A nanobody against a bacterial HicB-like antitoxin

A surface that mixes acidic side chains, exposed backbone and hydrophobic groups asks several things of a partner at once. Charges need counter-charges, buried polar groups need hydrogen bonds, and nonpolar patches need a matching shape. The target here, a bacterial protein with a HicB-like antitoxin domain, presents such a surface to a nanobody. All the structures and binding outcomes below come from computational prediction, not from measurement.

Target sequence: MGKTRAYKVIFEPAEEGGYTVYVPSLPGCISEGDTYEEALANVKEAIKGWIEVSEQFGDEIPQSDVIVDVVEISLSDEQTA

Starting nanobody: QVQLQESGGGLEQAGDSLRLSCAASGLTLSNNAMGWFRQAPGKEREFVAYIARRTSLTYYTNSVKGRFTISRDNAKNTVYLQMNSLKPEDTAVYYCARFRKPGYVELEGGYDYWGQGTQVTVSS

A model of the two together, with the target as the first chain:
């Protein structure tokens, strides 16, 4: 059986370039990269490391991930039905 | 050449506050994630706090969460650790370090430059 798992990750662009990436469902699982691709590769390694440490201590990996949604609000008086 | 120099340590009483500083030369803190670690007598060095590069993303070990705050001042090229509600268990040499390798931020192997440390002693 394959061992592919999926985790939602958050990329935060840095002002001077590059990204900080963190995994909301895995506390302390954070990485960085100078490009999007580097940051993506680095966060994959960080996830593996997080899981390895968690398994070493017998901790359960979180059962649920976060939900990401988009909420639209009106801040000015636009038309209504 | 990269150098990190911690300062601000001292003798405090339980319940007091103390601010540590980590001045950097040879690197620009606005472009680097940083961490604080501490080593109590007879123990291994342990993670305390992390701050991401140029963002407000921070992370703390559970024993200091709510009491310690990591921050930085890019104009002064300095990272701070504000320590409130100090406990005798906080007694340690405190080190700042630059995070550079992909990995879990609590693991010291992900940090490549380390300061010399500053002693914090908290008496009861």
């Amino acid at each position: 059986m394959g061992k592919t798992r999926a985790y939602k990750v958050i990329f935060e662009p840095a002002e001077e370039g590059g990204y900080t990436v963190y995994v909301p469902s895995l506390p302390g699982c954070i990485s960085e990269g100078d490009t999007y691709e580097e940051a993506l590769a680095n966060v994959k390694e960080a996830i593996k490391g997080w899981i390895e440490v968690s398994e070493q201590f017998g901790d359960e990996i979180p059962q649920s991930d976060v939900i990401v949604d988009v909420v639209e609000i009106s801040l000015s008086d636009e038309q209504t039905a | 050449q990269v150098q990190l120099q911690e300062s601000g340590g001292g003798l405090e009483q339980a319940g007091d506050s103390l601010r540590l500083s980590c001045a950097a030369s040879g690197l620009t803190l606005s472009n680097n994630a940083m961490g604080w670690f501490r080593q109590a007598p007879g123990k291994e060095r342990e993670f305390v706090a992390y701050i991401a590069r140029r963002t407000s993303l921070t992370y703390y070990t559970n024993s200091v969460k709510g009491r310690f705050t990591i921050s930085r001042d890019n104009a002064k090229n300095t990272v701070y650790l504000q320590m409130n509600s100090l406990k005798p268990e906080d007694t340690a040499v405190y080190y700042c370090a630059r995070f550079r390798k992909p990995g879990y931020v609590e693991l010291e192997g992900g940090y490549d430059y380390w300061g010399q440390g500053t002693q914090v002693t908290v008496s009861s």

Numbering runs sequentially along each chain, without an antibody scheme. At the start, the binder's CDR2 loop sets R53 and R54 against target acids, while Y104 and V105 in CDR3 lie near target G28. Every swap is made in the binder, and each variant is compared with the baseline, the best design so far.

The first variant has Y to F at position 50 in CDR2 and F to L at position 99 in CDR3, and its predicted binding is about unchanged. F50 keeps the contact with target I30 but lacks the hydroxyl that bonded to target E32. Position 99 goes from grazing the target to making no steady contact. The pose shifts and binder R54 gains backbone hydrogen bonds, which may offset the loss. Neither swap is kept.

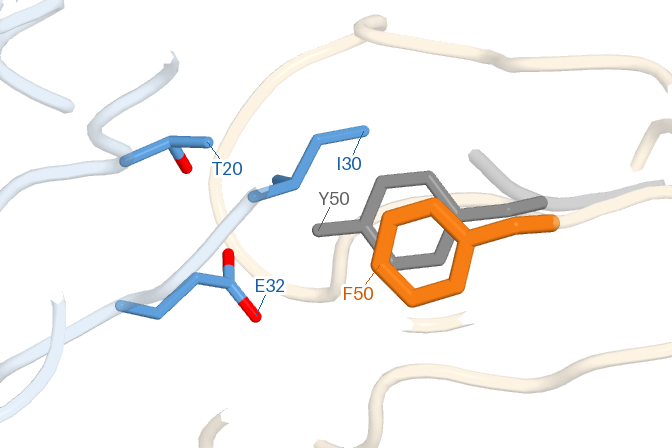
Y to F at position 50 near target T20, I30 and E32, with the old side chain gray, the new one orange and target residues blue. Here and below, any dashes link polar atoms that lie close in one sampled model; a bond that most other predictions lack is treated as absent in the text.

With T to S at position 55 in CDR2 and Y to N at position 104, the modelled association improves. Position 55 only brushes the target in either form. The smaller N104 gives up target G28 but still rests against W50. The pose shifts, and binder R54 gains a salt bridge to target D34 and a hydrogen bond to the G33 backbone. This comparison cannot divide the credit, and both swaps enter the baseline.

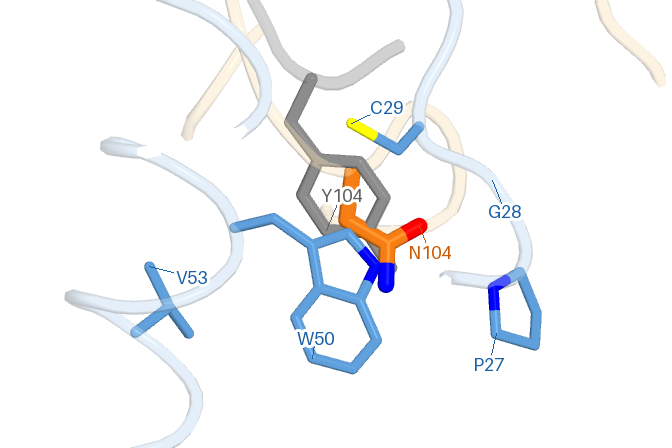
Y to N at position 104, with target P27, G28, C29, W50 and V53.

V to N at position 105 likely makes a much looser binder. V105 lies against target G28 and I30 and forms a backbone hydrogen bond with G28. The variant cannot be placed reliably, so its contacts are unknown, but a polar amide is plausibly a poor neighbor for the hydrocarbon of I30. Valine stays.

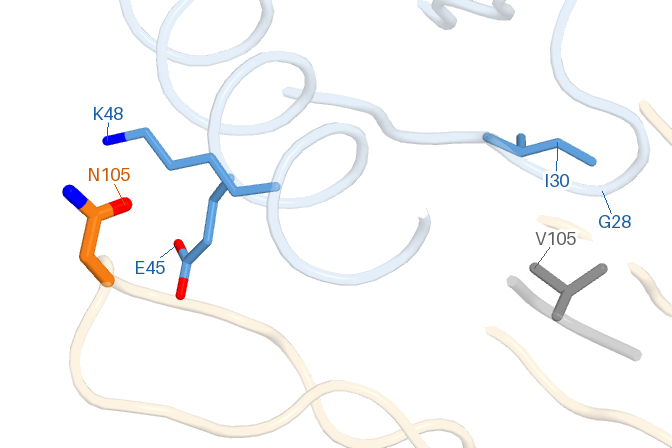
V to N at position 105, laid onto the earlier pose, with target G28, I30, E45 and K48.

The next variant combines R to M at position 54, G to S at position 103 and V to L at position 105, and the predicted result is a loss. R54 forms salt bridges with target E32 and D34, which neutral methionine cannot do. G103 skims the target around G28 and W50, where an added side chain might crowd, and leucine alters the shape that meets I30. No dependable pose emerges to separate these effects, and the baseline stands.

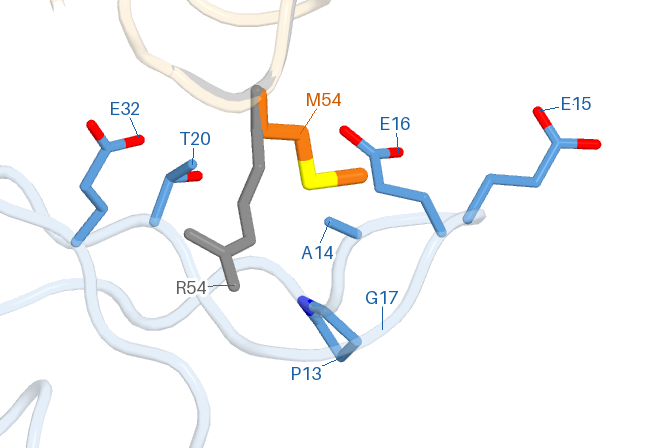
R to M at position 54, laid onto the earlier pose, with target residues including E15, E16, G17 and E32.

Computed binding falls after P to F at position 102 and N to Y at position 104. In the baseline, P102 sits against E45 and A46 of the target helix, and N104 against W50. The variant's position is uncertain. Two aromatic rings may be too bulky for this stretch of CDR3, and both swaps are dropped.

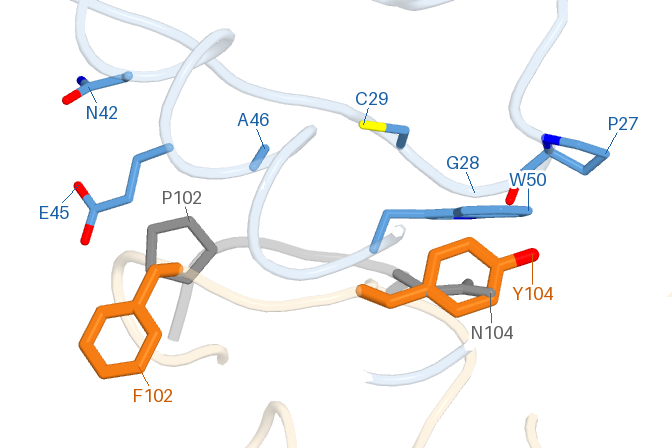
P to F at position 102 and N to Y at position 104, laid onto the earlier pose, with target residues including G28, E45, A46 and W50.

L to F at position 107 in CDR3 brings a large rise in predicted affinity. Leucine touches target V53, while phenylalanine holds that contact and also reaches target F57. The larger ring probably covers more of the helix's hydrophobic face and gains an aromatic partner. This lone swap joins the baseline.

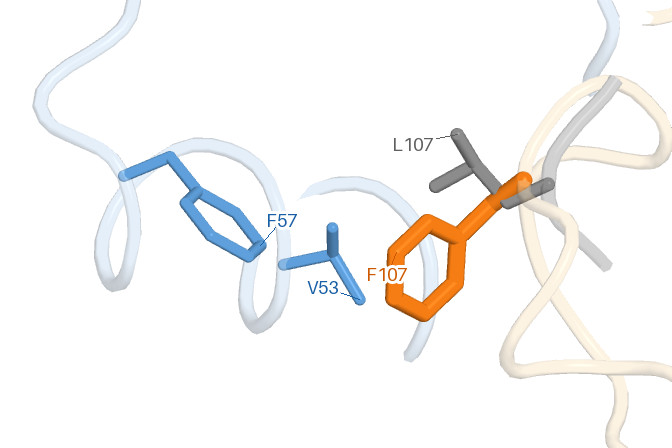
L to F at position 107, with target V53 and F57.

With P to E at position 102, the modelled association deteriorates sharply. Proline lies against target E45, so glutamate would put one acid beside another and also free a backbone that proline restrains. Either could matter, though the variant yields no trustworthy structure to check. Proline is retained.

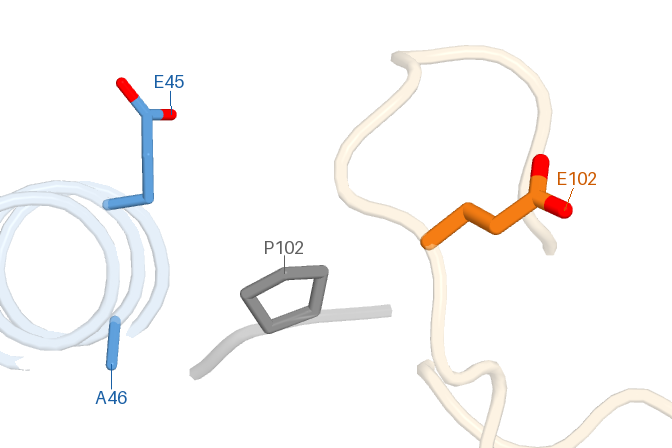
P to E at position 102, laid onto the earlier pose, with target E45 and A46.

R to Y at position 53, together with V to N at position 105, likely loosens binding greatly. R53 holds target E32 through a salt bridge and a backbone hydrogen bond, and tyrosine lacks the charge for the former. The pose is unresolved. Since N105 already fares badly alone, the result says little about tyrosine itself, and neither swap is adopted.

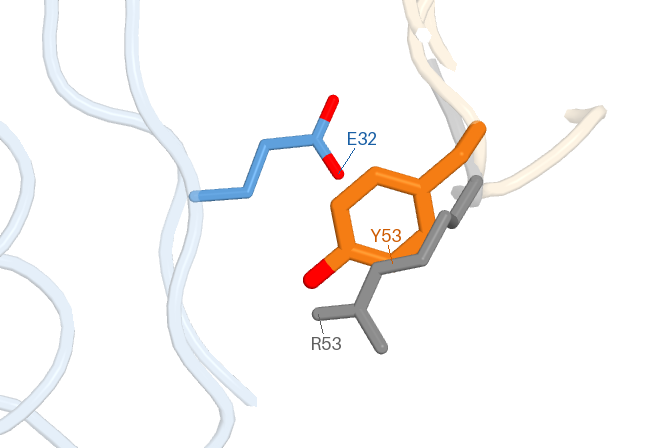
R to Y at position 53, with target E32.

The predicted outcome of R to I at position 54 with P to N at position 102 is a heavy loss. Isoleucine can reproduce neither the arginine's salt bridges to target E32 and D34 nor its side-chain hydrogen bonding, and asparagine removes the proline ring beside target E45. Without a reliable pose, either change could be responsible. The baseline is unaltered.

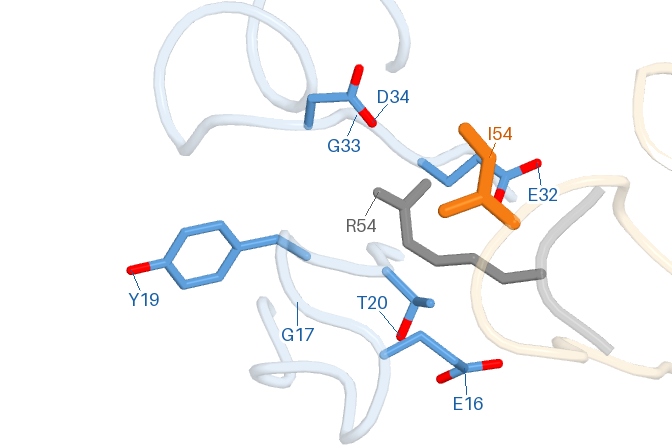
R to I at position 54, laid onto the earlier pose, with target residues including E16, G17, E32, G33 and D34.

Computed binding is much reduced after L to F at position 57, R to G at position 100 and P to E at position 102. L57 in CDR2 touches target T20, and R100 has no lasting contact. The variant finds no clear placement. E102 is damaging enough alone to account for this, so the other two swaps cannot be judged. None is carried forward.

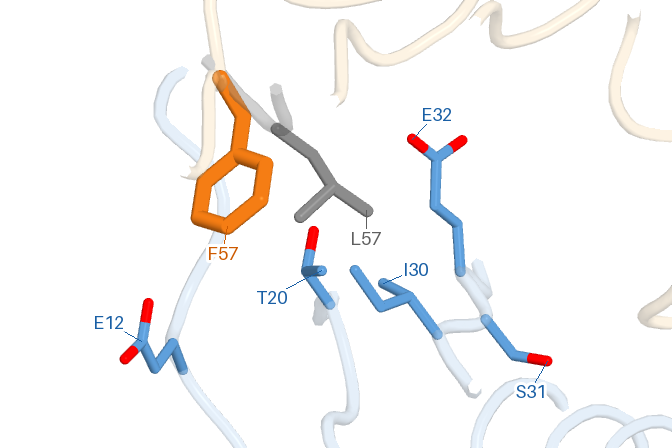
L to F at position 57, with target E12, T20, I30, S31 and E32.

Predicted affinity declines steeply with N to Y at position 104, F to L at position 107 and E to D at position 108. Y104 adds contacts with target G28 and V53, but L107 no longer reaches target F57, and position 108 stays clear of the target. Binder R54 and Y59 also lose hydrogen bonds. Undoing the phenylalanine probably contributes, though it is not tested alone here, and the variant is set aside.

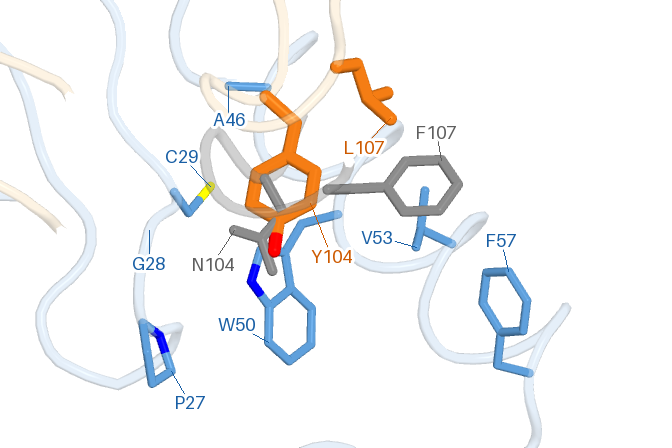
N to Y at position 104 and F to L at position 107, with target residues including G28, W50, V53 and F57.

With R to N at position 53 and S to G at position 56, the modelled association weakens greatly. Asparagine gives up the charge that pairs with target E32, and glycine removes the hydroxyl that bonds to target E16. Both losses could loosen CDR2, but the pose is too uncertain to tell. The baseline keeps R53 and S56.

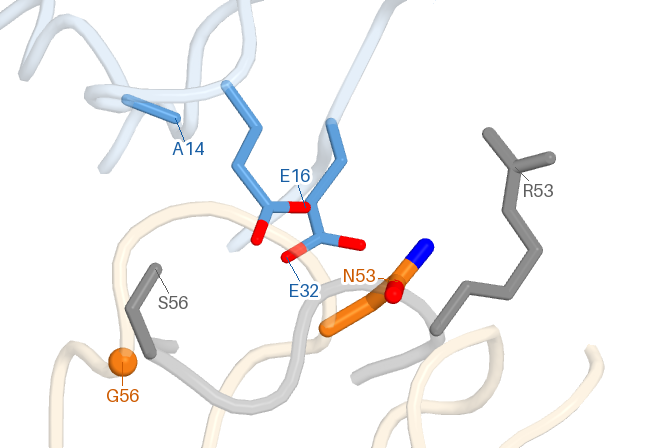
R to N at position 53 and S to G at position 56, with target A14, E16 and E32.

Y to W at position 59 in CDR2 likely makes the binder neither tighter nor looser. Both rings lie against target G28 and I30. Tryptophan adds P27 but loses the hydrogen bond to the G28 backbone, apparently an even trade. Tyrosine remains.

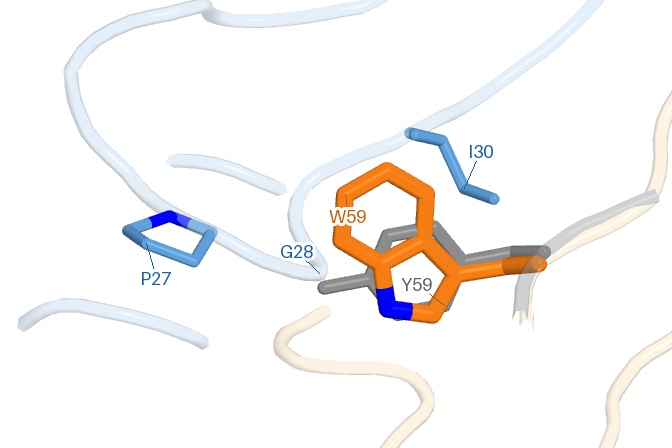
Y to W at position 59, with target P27, G28 and I30.

N to Y at position 104, now on its own, produces a large predicted loss. Tyrosine touches target G28 and V53 as well as W50, yet the pose shifts, and binder R54 loses its salt bridge to target E32 and its hydrogen bonds with G17 and E32. The bulky ring seems to buy local contact at the expense of CDR2. Asparagine stays, and the result suggests that it contributed to the earlier gain alongside S55.

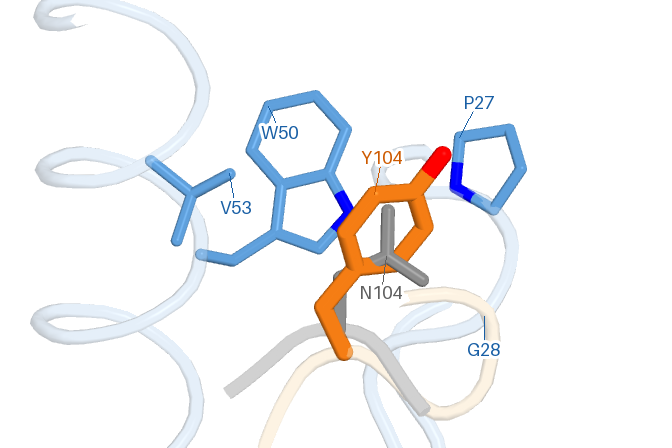
N to Y at position 104, with target P27, G28, W50 and V53.

Computed binding is also far weaker after N to Q at position 104. Glutamine keeps the amide and the contact with target W50, and its extra methylene brings it to G28. These contacts do not explain so large a drop, although tyrosine also reaches G28, which hints that a short side chain fits best. The swap is discarded.

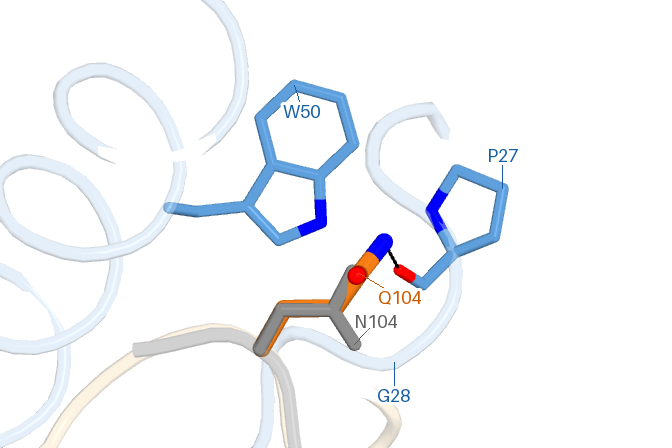
N to Q at position 104, with target P27, G28 and W50.

Predicted affinity drops markedly with A to S at position 52, R to K at position 53 and P to S at position 102. A52 only grazes target E32. Lysine preserves the charge facing that acid but lacks arginine's flat guanidinium group, and serine replaces the proline beside target E45. No credible pose is available and no single swap can be blamed, so the baseline holds.

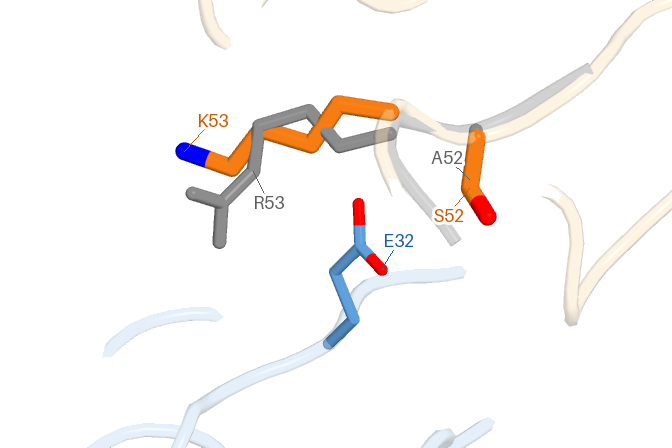
A to S at position 52 and R to K at position 53, laid onto the earlier pose, with target E32.

With N to T at position 31 in CDR1, L to F at position 57 and G to N at position 110 in CDR3, the modelled association improves. Positions 31 and 110 make no steady target contact before or after. Where L57 touches target T20, F57 spreads across E12, T20, Y22 and I30 on the target's strands. That wider coverage is a plausible source of the gain, though no variant isolates it. All three swaps are kept.

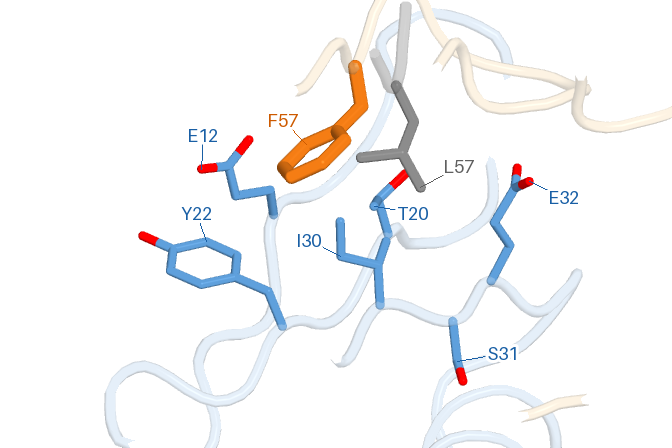
L to F at position 57, with target E12, T20, Y22, I30, S31 and E32.

This variant is the best overall, carrying T31, S55, F57, N104, F107 and N110. It is predicted to bind far better than the starting nanobody, with moderate confidence in the modelled interface.

Final nanobody: QVQLQESGGGLEQAGDSLRLSCAASGLTLSTNAMGWFRQAPGKEREFVAYIARRSSFTYYTNSVKGRFTISRDNAKNTVYLQMNSLKPEDTAVYYCARFRKPGNVEFEGNYDYWGQGTQVTVSS

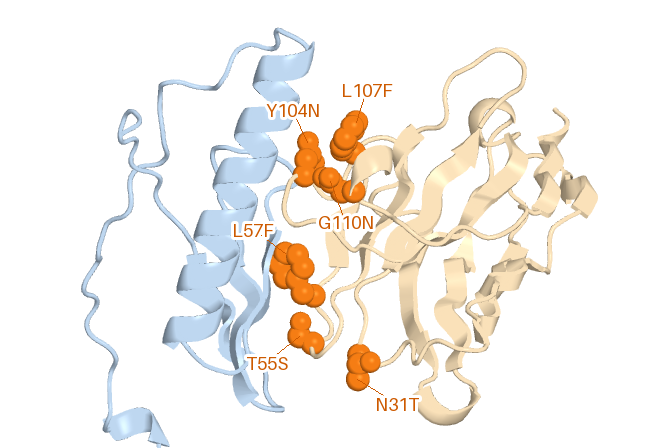
The final complex, with the target pale blue, the binder pale orange and side chains that differ from the start as orange spheres.

For this target, the predictions favor a binder with aromatic rings on two patches: F107 against target V53 and F57 on the helix and, less certainly, binder F57 across the strands. Around target G28 and I30 they favor nonpolar V105 and an aromatic residue at position 59, where tyrosine and tryptophan do about equally well. Y50 also meets I30, and its hydroxyl appears dispensable. Near target E32 and D34 they favor keeping R53 and R54, although these are only ever replaced alongside other swaps.

Beside the helix, the predictions favor compact residues, with P102 against target E45 and A46 and N104 against W50. The changes to avoid are glutamate at position 102, asparagine at position 105, and tyrosine or glutamine at position 104, where touching more of the target goes with weaker predicted binding.